# Nanobody substitutions against a Kytococcus NlpC/P60 protein

Target, an NlpC/P60 domain-containing protein from Kytococcus (possibly a single domain): MIRFAREQSGADYTWGGAGPYKYGFDCSGLVLQAMHAAGVQPLPVTVHTHQHPGTRTTRTLYANPRLRRVPLRQRTRGDLVWYTDARGAIQHVAVYLGGGQVVDSMYSVKVRRDSARLHGFHRLGTVSRVFA

Starting nanobody, the first incumbent: EVQLQASGGGLVQAGGSLRLSCAASRSLFRYNSMGWYRQAPGKQRELVASIGSRGSTYYPDSVKGRFAISRDNAENTVYLQMNSLKPEDTAVYYCNTAYFPDRVFWGQGTQVTVSS

The two are predicted to dock like this:
Amino acid sequence: MIRFAREQSGADYTWGGAGPYKYGFDCSGLVLQAMHAAGVQPLPVTVHTHQHPGTRTTRTLYANPRLRRVPLRQRTRGDLVWYTDARGAIQHVAVYLGGGQVVDSMYSVKVRRDSARLHGFHRLGTVSRVFA
Amino acid sequence: EVQLQASGGGLVQAGGSLRLSCAASRSLFRYNSMGWYRQAPGKQRELVASIGSRGSTYYPDSVKGRFAISRDNAENTVYLQMNSLKPEDTAVYYCNTAYFPDRVFWGQGTQVTVSS
């Protein structure tokens, strides 16, 4: 999961994108393909496109009951970190790398600091765990 | 809210060229990913070109080498240059713009008809 996400560093942000690298990723597309690379498919997604982006949004992934919610302070490598607007709506997702870092797709896929604010959004106090 | 206006469609002979334009109602273009899609009667809408937030381009094999997407930030406009047109390119062409995180807006379609 983490290795796949890091390897996409430098890929462009493309709405509806779920790779390959030269096509680019949106925020949920990166995360879904990273999960797929680790043998987990919480939602149907292909390597090449989000054929139905409205069913594979950041909010749809956040709401998936197969993902365990864990307090932010207990986050571990591979957990999904969520970001909200001022009204508390889920707007963005990243993969936690440990060591105070995340990887996400905005403008490009990049390793960034895991901070309370990212891209003008607020980090949610709960993460989602992919593996039990 | 962003409104998009697609234009430049029409009737063209096989082997000919057309240039489609899609103008945005406000200045969100530099952070946007943009795409051109087409829909023929009885078919699902399909991607024909995309340009990412940082300018990377993608084309499916059916149009690669014949179509070129570009954008003009000063005019808030994205273009689709279509060369070597074939009858199977006949469709309604749509543009979209999307910006981080997951805000997408679609334009009205423009008809492209390629006669044999």

The site is mostly loops. The binder's CDR2 gathers around target D12 and Y13, while CDR3 reaches target W15, Q91, H92, M106, H119 and F121. Numbering is sequential along each chain, not an antibody scheme. All structures and binding outcomes are computed, not measured.

## 1. R54H, F100H, V104M

With R54H, F100H and V104M, predicted binding falls far below the incumbent's. Originally, binder R54 in CDR2 touches target D12, Y107 and S108. In CDR3, F100 rests against target H92, M106, H119 and F121, and V104 against W15. The mutant has no reliable pose, and no single substitution can be blamed.

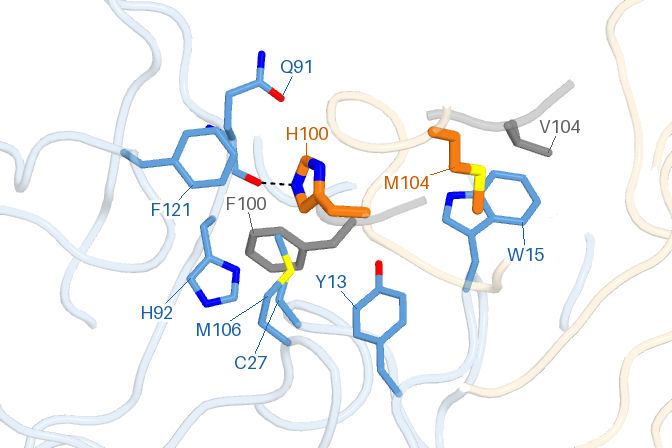
F100H and V104M near target W15, H92 and M106, with old side chains gray, new ones orange and target residues blue. These views use one predicted model apiece and draw its polar contacts as dashes; the text goes by what most predictions agree on, which may be fewer bonds.

## 2. G52R, R54K

The G52R, R54K mutant is judged a far worse binder in the model. Binder G52 only grazes target D12, Y13 and T14, while R54 hydrogen-bonds to D12 and S108. Lysine keeps the charge, but arginine adds considerable bulk at 52, possibly crowding CDR2. No dependable pose emerges.

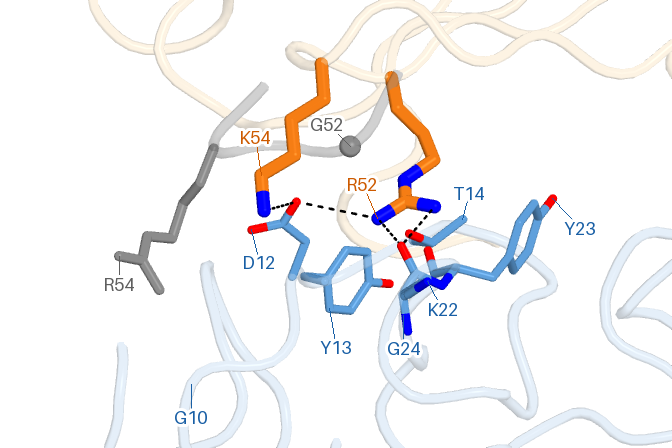
G52R and R54K beside target D12, Y13 and T14.

## 3. S53T, A98G, F100P

S53T, A98G and F100P together give a much looser predicted binder. They branch the CDR2 serine bonded to target D12 and Y13, remove a methyl from against target W15, and replace the ring beside target M106. The mutant cannot be placed confidently, leaving these effects unseparated.

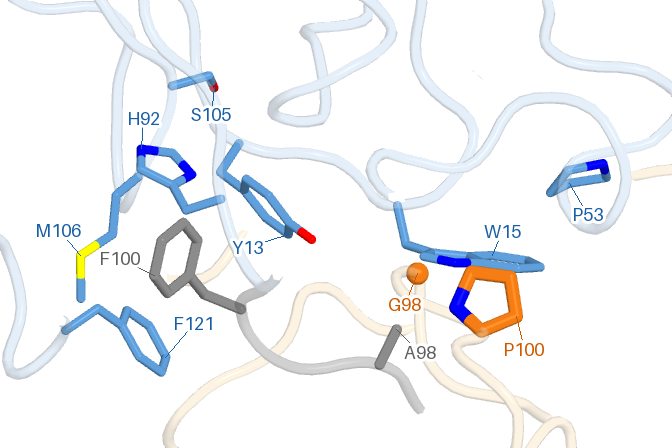
F100P and A98G laid onto the incumbent's pose, near target W15, H92 and M106.

## 4. G52L, F100W

G52L with F100W is predicted to make the nanobody bind far worse. Both add bulk, one beside target D12 to T14 and the other against target H92 and M106. Either might crowd the interface, but there is no trustworthy pose to check.

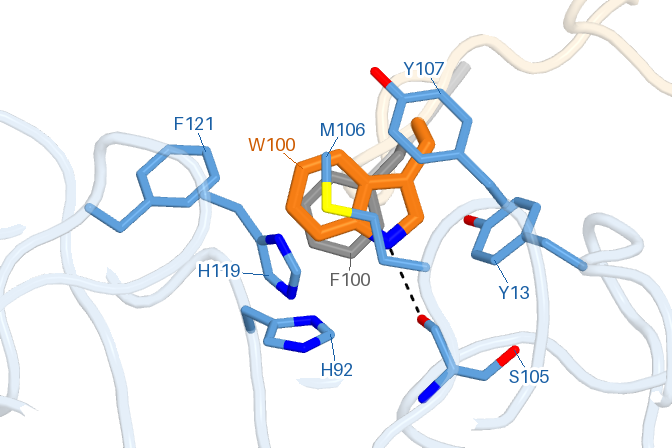
F100W among target H92, M106 and F121.

## 5. G55N, Y99F, F100N

Following G55N, Y99F and F100N, predicted affinity decreases. Binder position 55 loses its backbone hydrogen bond to target D12, and the smaller, polar N100 retains only target M106. Position 99, previously without steady contact, now packs and pairs backbones with target Y107.

The pose shifts, gaining contacts to target T14 and Y23 but losing hydrogen bonds to Y13 and W15. The losses may outweigh the gains.

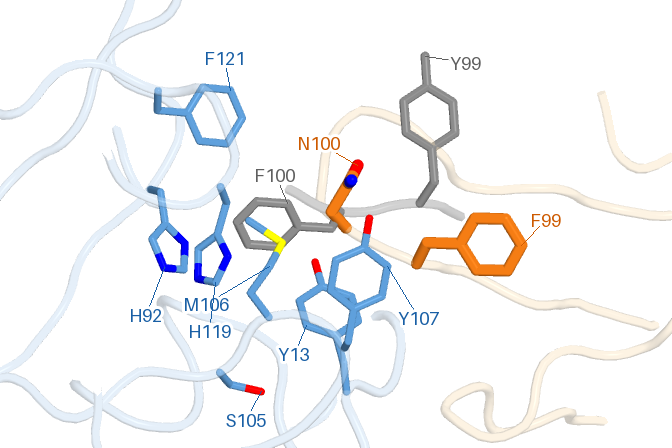
F100N and Y99F near target M106 and Y107.

## 6. S53T

With S53T alone, the incumbent remains by far the better predicted binder. Binder S53 hydrogen-bonds through its backbone to target D12 and Y13 and nestles against Y13 and Y107. Threonine keeps the hydroxyl yet yields no reliable pose, suggesting that even an extra methyl fits badly. This substitution could suffice to explain mutant 3.

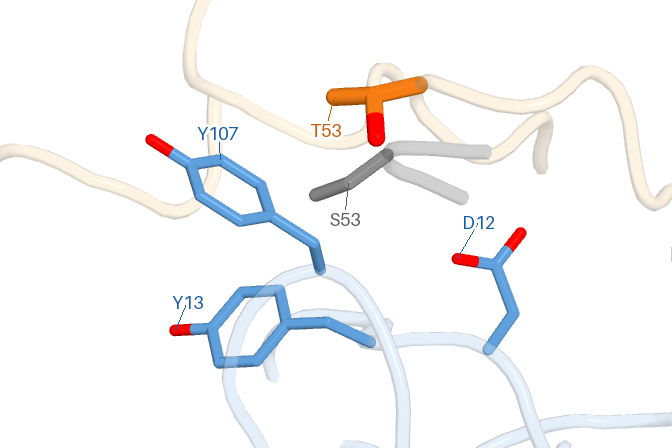
S53T laid onto the incumbent's pose, with target D12, Y13 and Y107.

## 7. S33I, F100L

The S33I, F100L mutant is computed to bind far worse and has no settled pose. In CDR1, binder S33 touches target Y13 and T14 and hydrogen-bonds to the W15 backbone. Isoleucine has no hydroxyl to offer, and leucine removes the aromatic ring at 100, so either could matter.

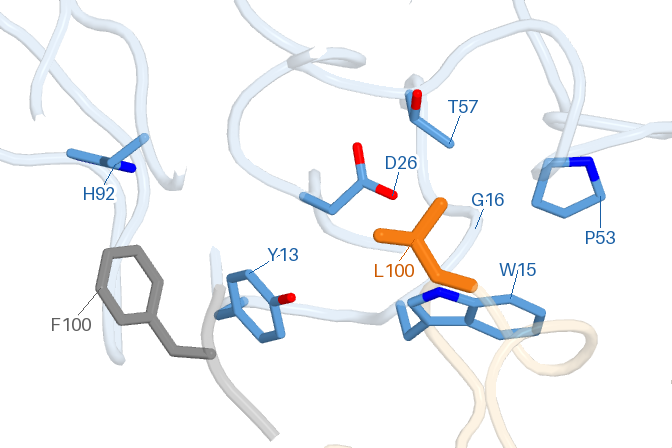
F100L laid onto the incumbent's pose, with target Y13, W15 and H92.

## 8. S53I

S53I gives a much weaker predicted binder, with no credible pose. A hydrophobic side chain might seem suited to target Y13 and Y107, but isoleucine, branched like threonine and larger, probably cannot fit where serine does.

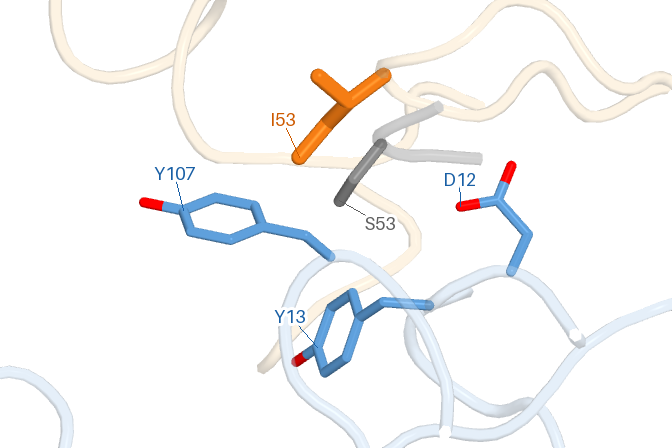
S53I laid onto the incumbent's pose, beside target D12, Y13 and Y107.

## 9. S56R

S56R makes little difference to predicted binding and is not kept. In CDR2, serine's hydrogen bond to target D12 becomes a salt bridge, and arginine also bonds to the target G10 backbone. Binder S50 and S53 gain contacts, while R54 loses its packing on target Y107 and P101 on Q91. These changes may cancel out.

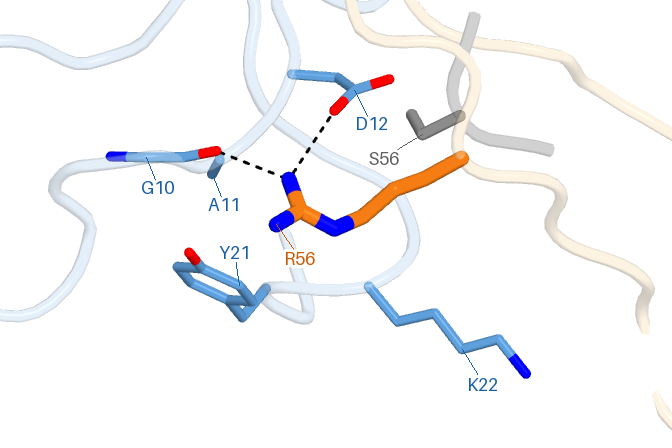
S56R near target G10 and D12.

## 10. S53L

After S53L, predicted affinity drops sharply and the pose is unresolved. Leucine branches farther from the backbone than threonine or isoleucine, so the shared problem beside target Y13 and Y107 is probably size.

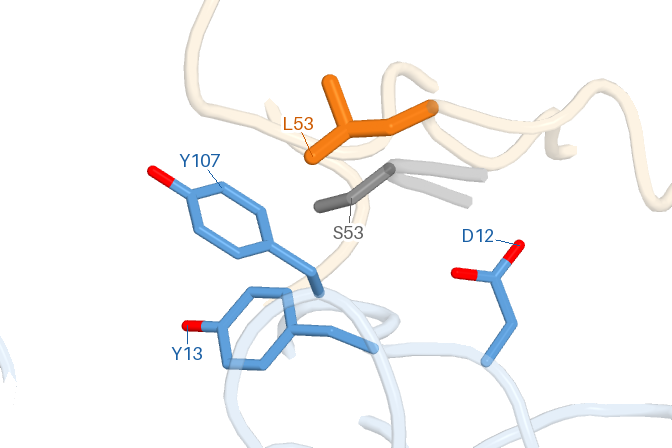
S53L laid onto the incumbent's pose, with target D12, Y13 and Y107.

## 11. R54N, S56Q, F100Y

R54N, S56Q and F100Y leave the incumbent far ahead in predicted binding. They remove a positive charge near target D12, lengthen another D12 partner, and add a hydroxyl to the ring beside target M106. Without a reliable pose, the cause stays open.

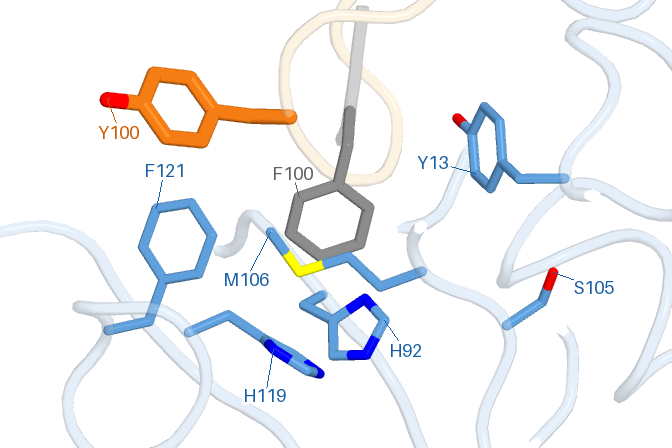
F100Y among target H92, M106 and F121.

## 12. G55N, T57I

The G55N, T57I mutant is judged a better binder in the model and becomes the incumbent. Both substitutions lie in CDR2. Position 55 gives up its backbone hydrogen bond and only brushes target D12, while 57 loses a faint contact with target K22. Binder D102 also approaches the like-charged target D26. These contacts do not explain the gain.

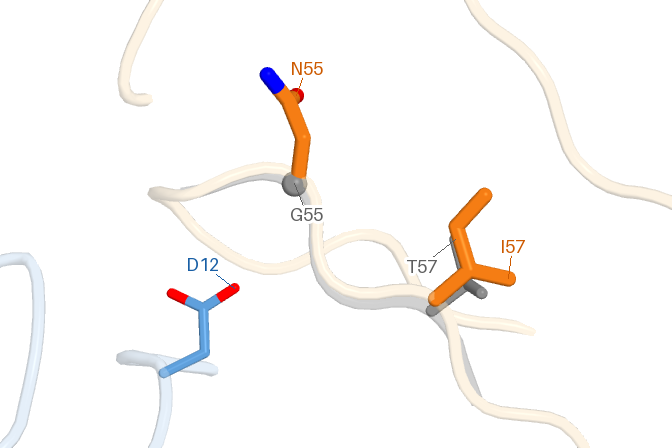
G55N and T57I with target D12.

## 13. F100P

F100P alone gives a tighter predicted binder and is carried forward. Phenylalanine touches target H92, M106 and F121 in the incumbent. Proline instead meets Y13, M106 and Y107, and neighboring binder P101 picks up target H92. The compact ring may let CDR3 settle differently against these residues. Mutant 3 also carried F100P, but alongside S53T and A98G on the starting design.

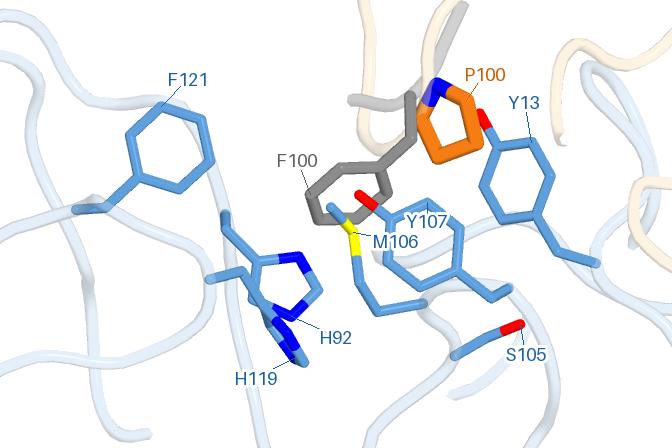
F100P among target Y13, M106 and Y107.

## 14. R54K

R54K leaves predicted binding about the same and is not adopted. Lysine keeps the packing and backbone hydrogen bond with target D12 but loses Y107 and S108, which appear dispensable for this residue. That casts suspicion on G52R in mutant 2, although the background differs.

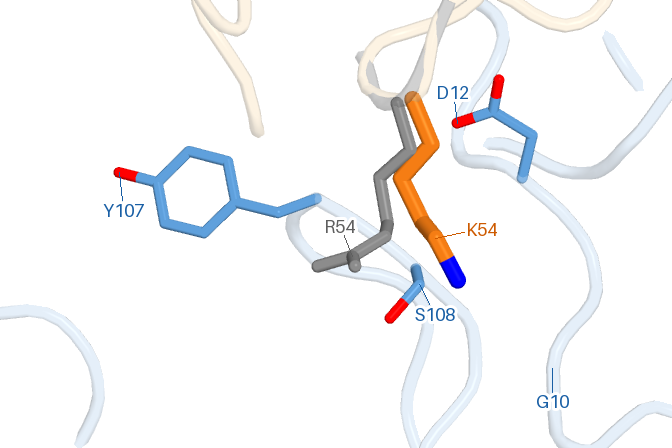
R54K near target D12, Y107 and S108.

## 15. G52L

With G52L alone, predicted affinity falls steeply and no dependable pose remains. Binder G52 makes little contact with target D12 to T14, but its value may lie in having no side chain. Tight space or a glycine-dependent loop shape would also fit mutants 2 and 4.

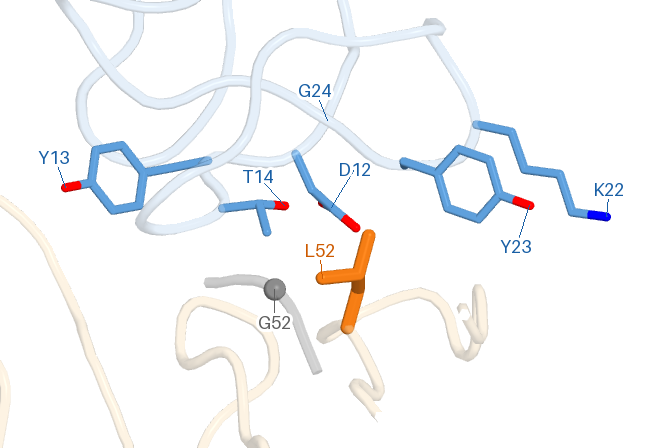
G52L beside target D12, Y13 and T14.

## 16. R54Y

R54Y is predicted to roughly match the incumbent, which stays. Tyrosine keeps target Y107 and S108 and the backbone hydrogen bond to D12, but stops packing against D12, and binder S53 loses its packing with target Y13. Arginine, lysine and tyrosine all share that backbone bond, suggesting it matters more than charge.

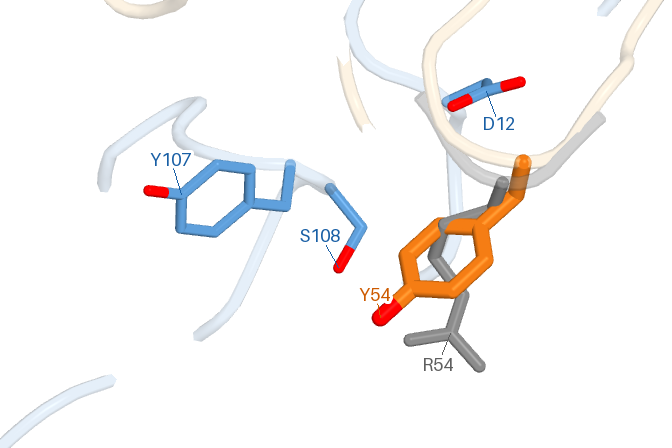
R54Y near target D12, Y107 and S108.

## 17. Y99F, P100G, V104I

The CDR3 mutant Y99F, P100G, V104I is computed to bind better and becomes the incumbent. Unlike the tyrosine it replaces, binder F99 packs and pairs backbones with target Y107. G100 gives up proline's packing and only skims target Y13 and M106, while I104 keeps target W15.

The pose shifts. Binder Y37 and S50 engage target Y23, binder Y31 leaves target Y107, and binder S33 trades target Y13 and T14 for D12. Glycine's flexibility may help CDR3 adjust, but no substitution is isolated, and the same Y107 and Y23 contacts appear in mutant 5, which fares worse.

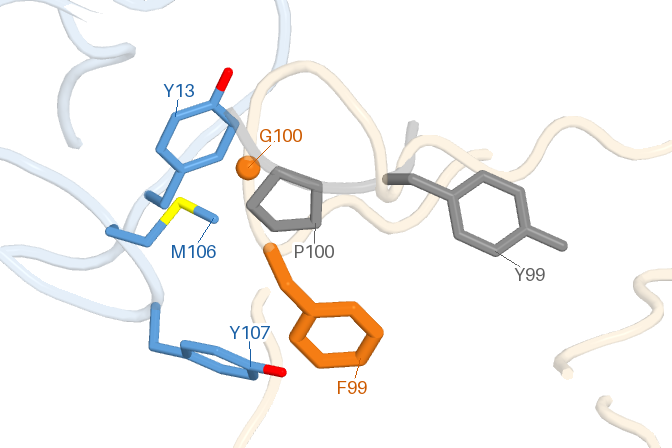
P100G and Y99F near target Y13, M106 and Y107.

## The resulting design

Mutant 17 is the best overall: EVQLQASGGGLVQAGGSLRLSCAASRSLFRYNSMGWYRQAPGKQRELVASIGSRNSIYYPDSVKGRFAISRDNAENTVYLQMNSLKPEDTAVYYCNTAFGPDRIFWGQGTQVTVSS

It carries G55N, T57I, Y99F, F100G (by way of proline) and V104I. It is predicted to bind far better than the start, with a confidently modelled interface.

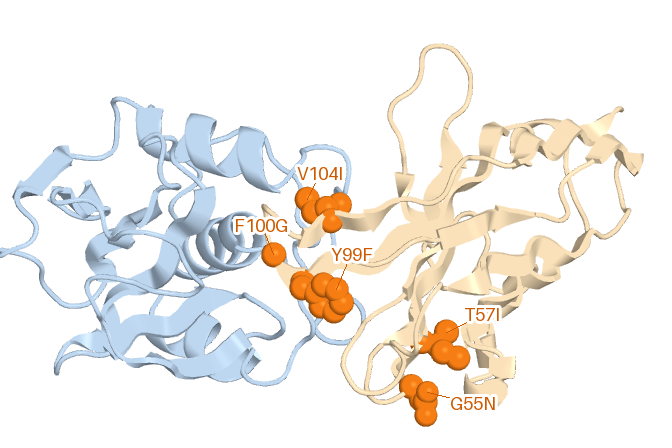
The final complex, with the target pale blue, the binder pale orange and side chains that differ from the start as orange spheres.

## What the target wants

The predictions favor hydrophobic and aromatic cover for the target's rings. In the best design, binder Y37, R45, I104 and W106 surround target W15, and binder Y37, L47, S50 and Y58 engage target Y23. In CDR3, F99 pairs with target Y107, P101 meets target Y13, Q91, M106 and F121, and R103 hydrogen-bonds to target Y107 and H119. Most of these positions are never varied, so their preferences are inferred from the pose.

Near target D12, the predictions favor glycine at binder 52 and serine at 53, and larger side chains at either are best avoided. Position 54 accepts arginine, lysine or tyrosine, and a salt bridge from 56 brings no clear gain. Position 100 needs no aromatic ring: proline improves on phenylalanine, and glycine serves in combination with F99 and I104.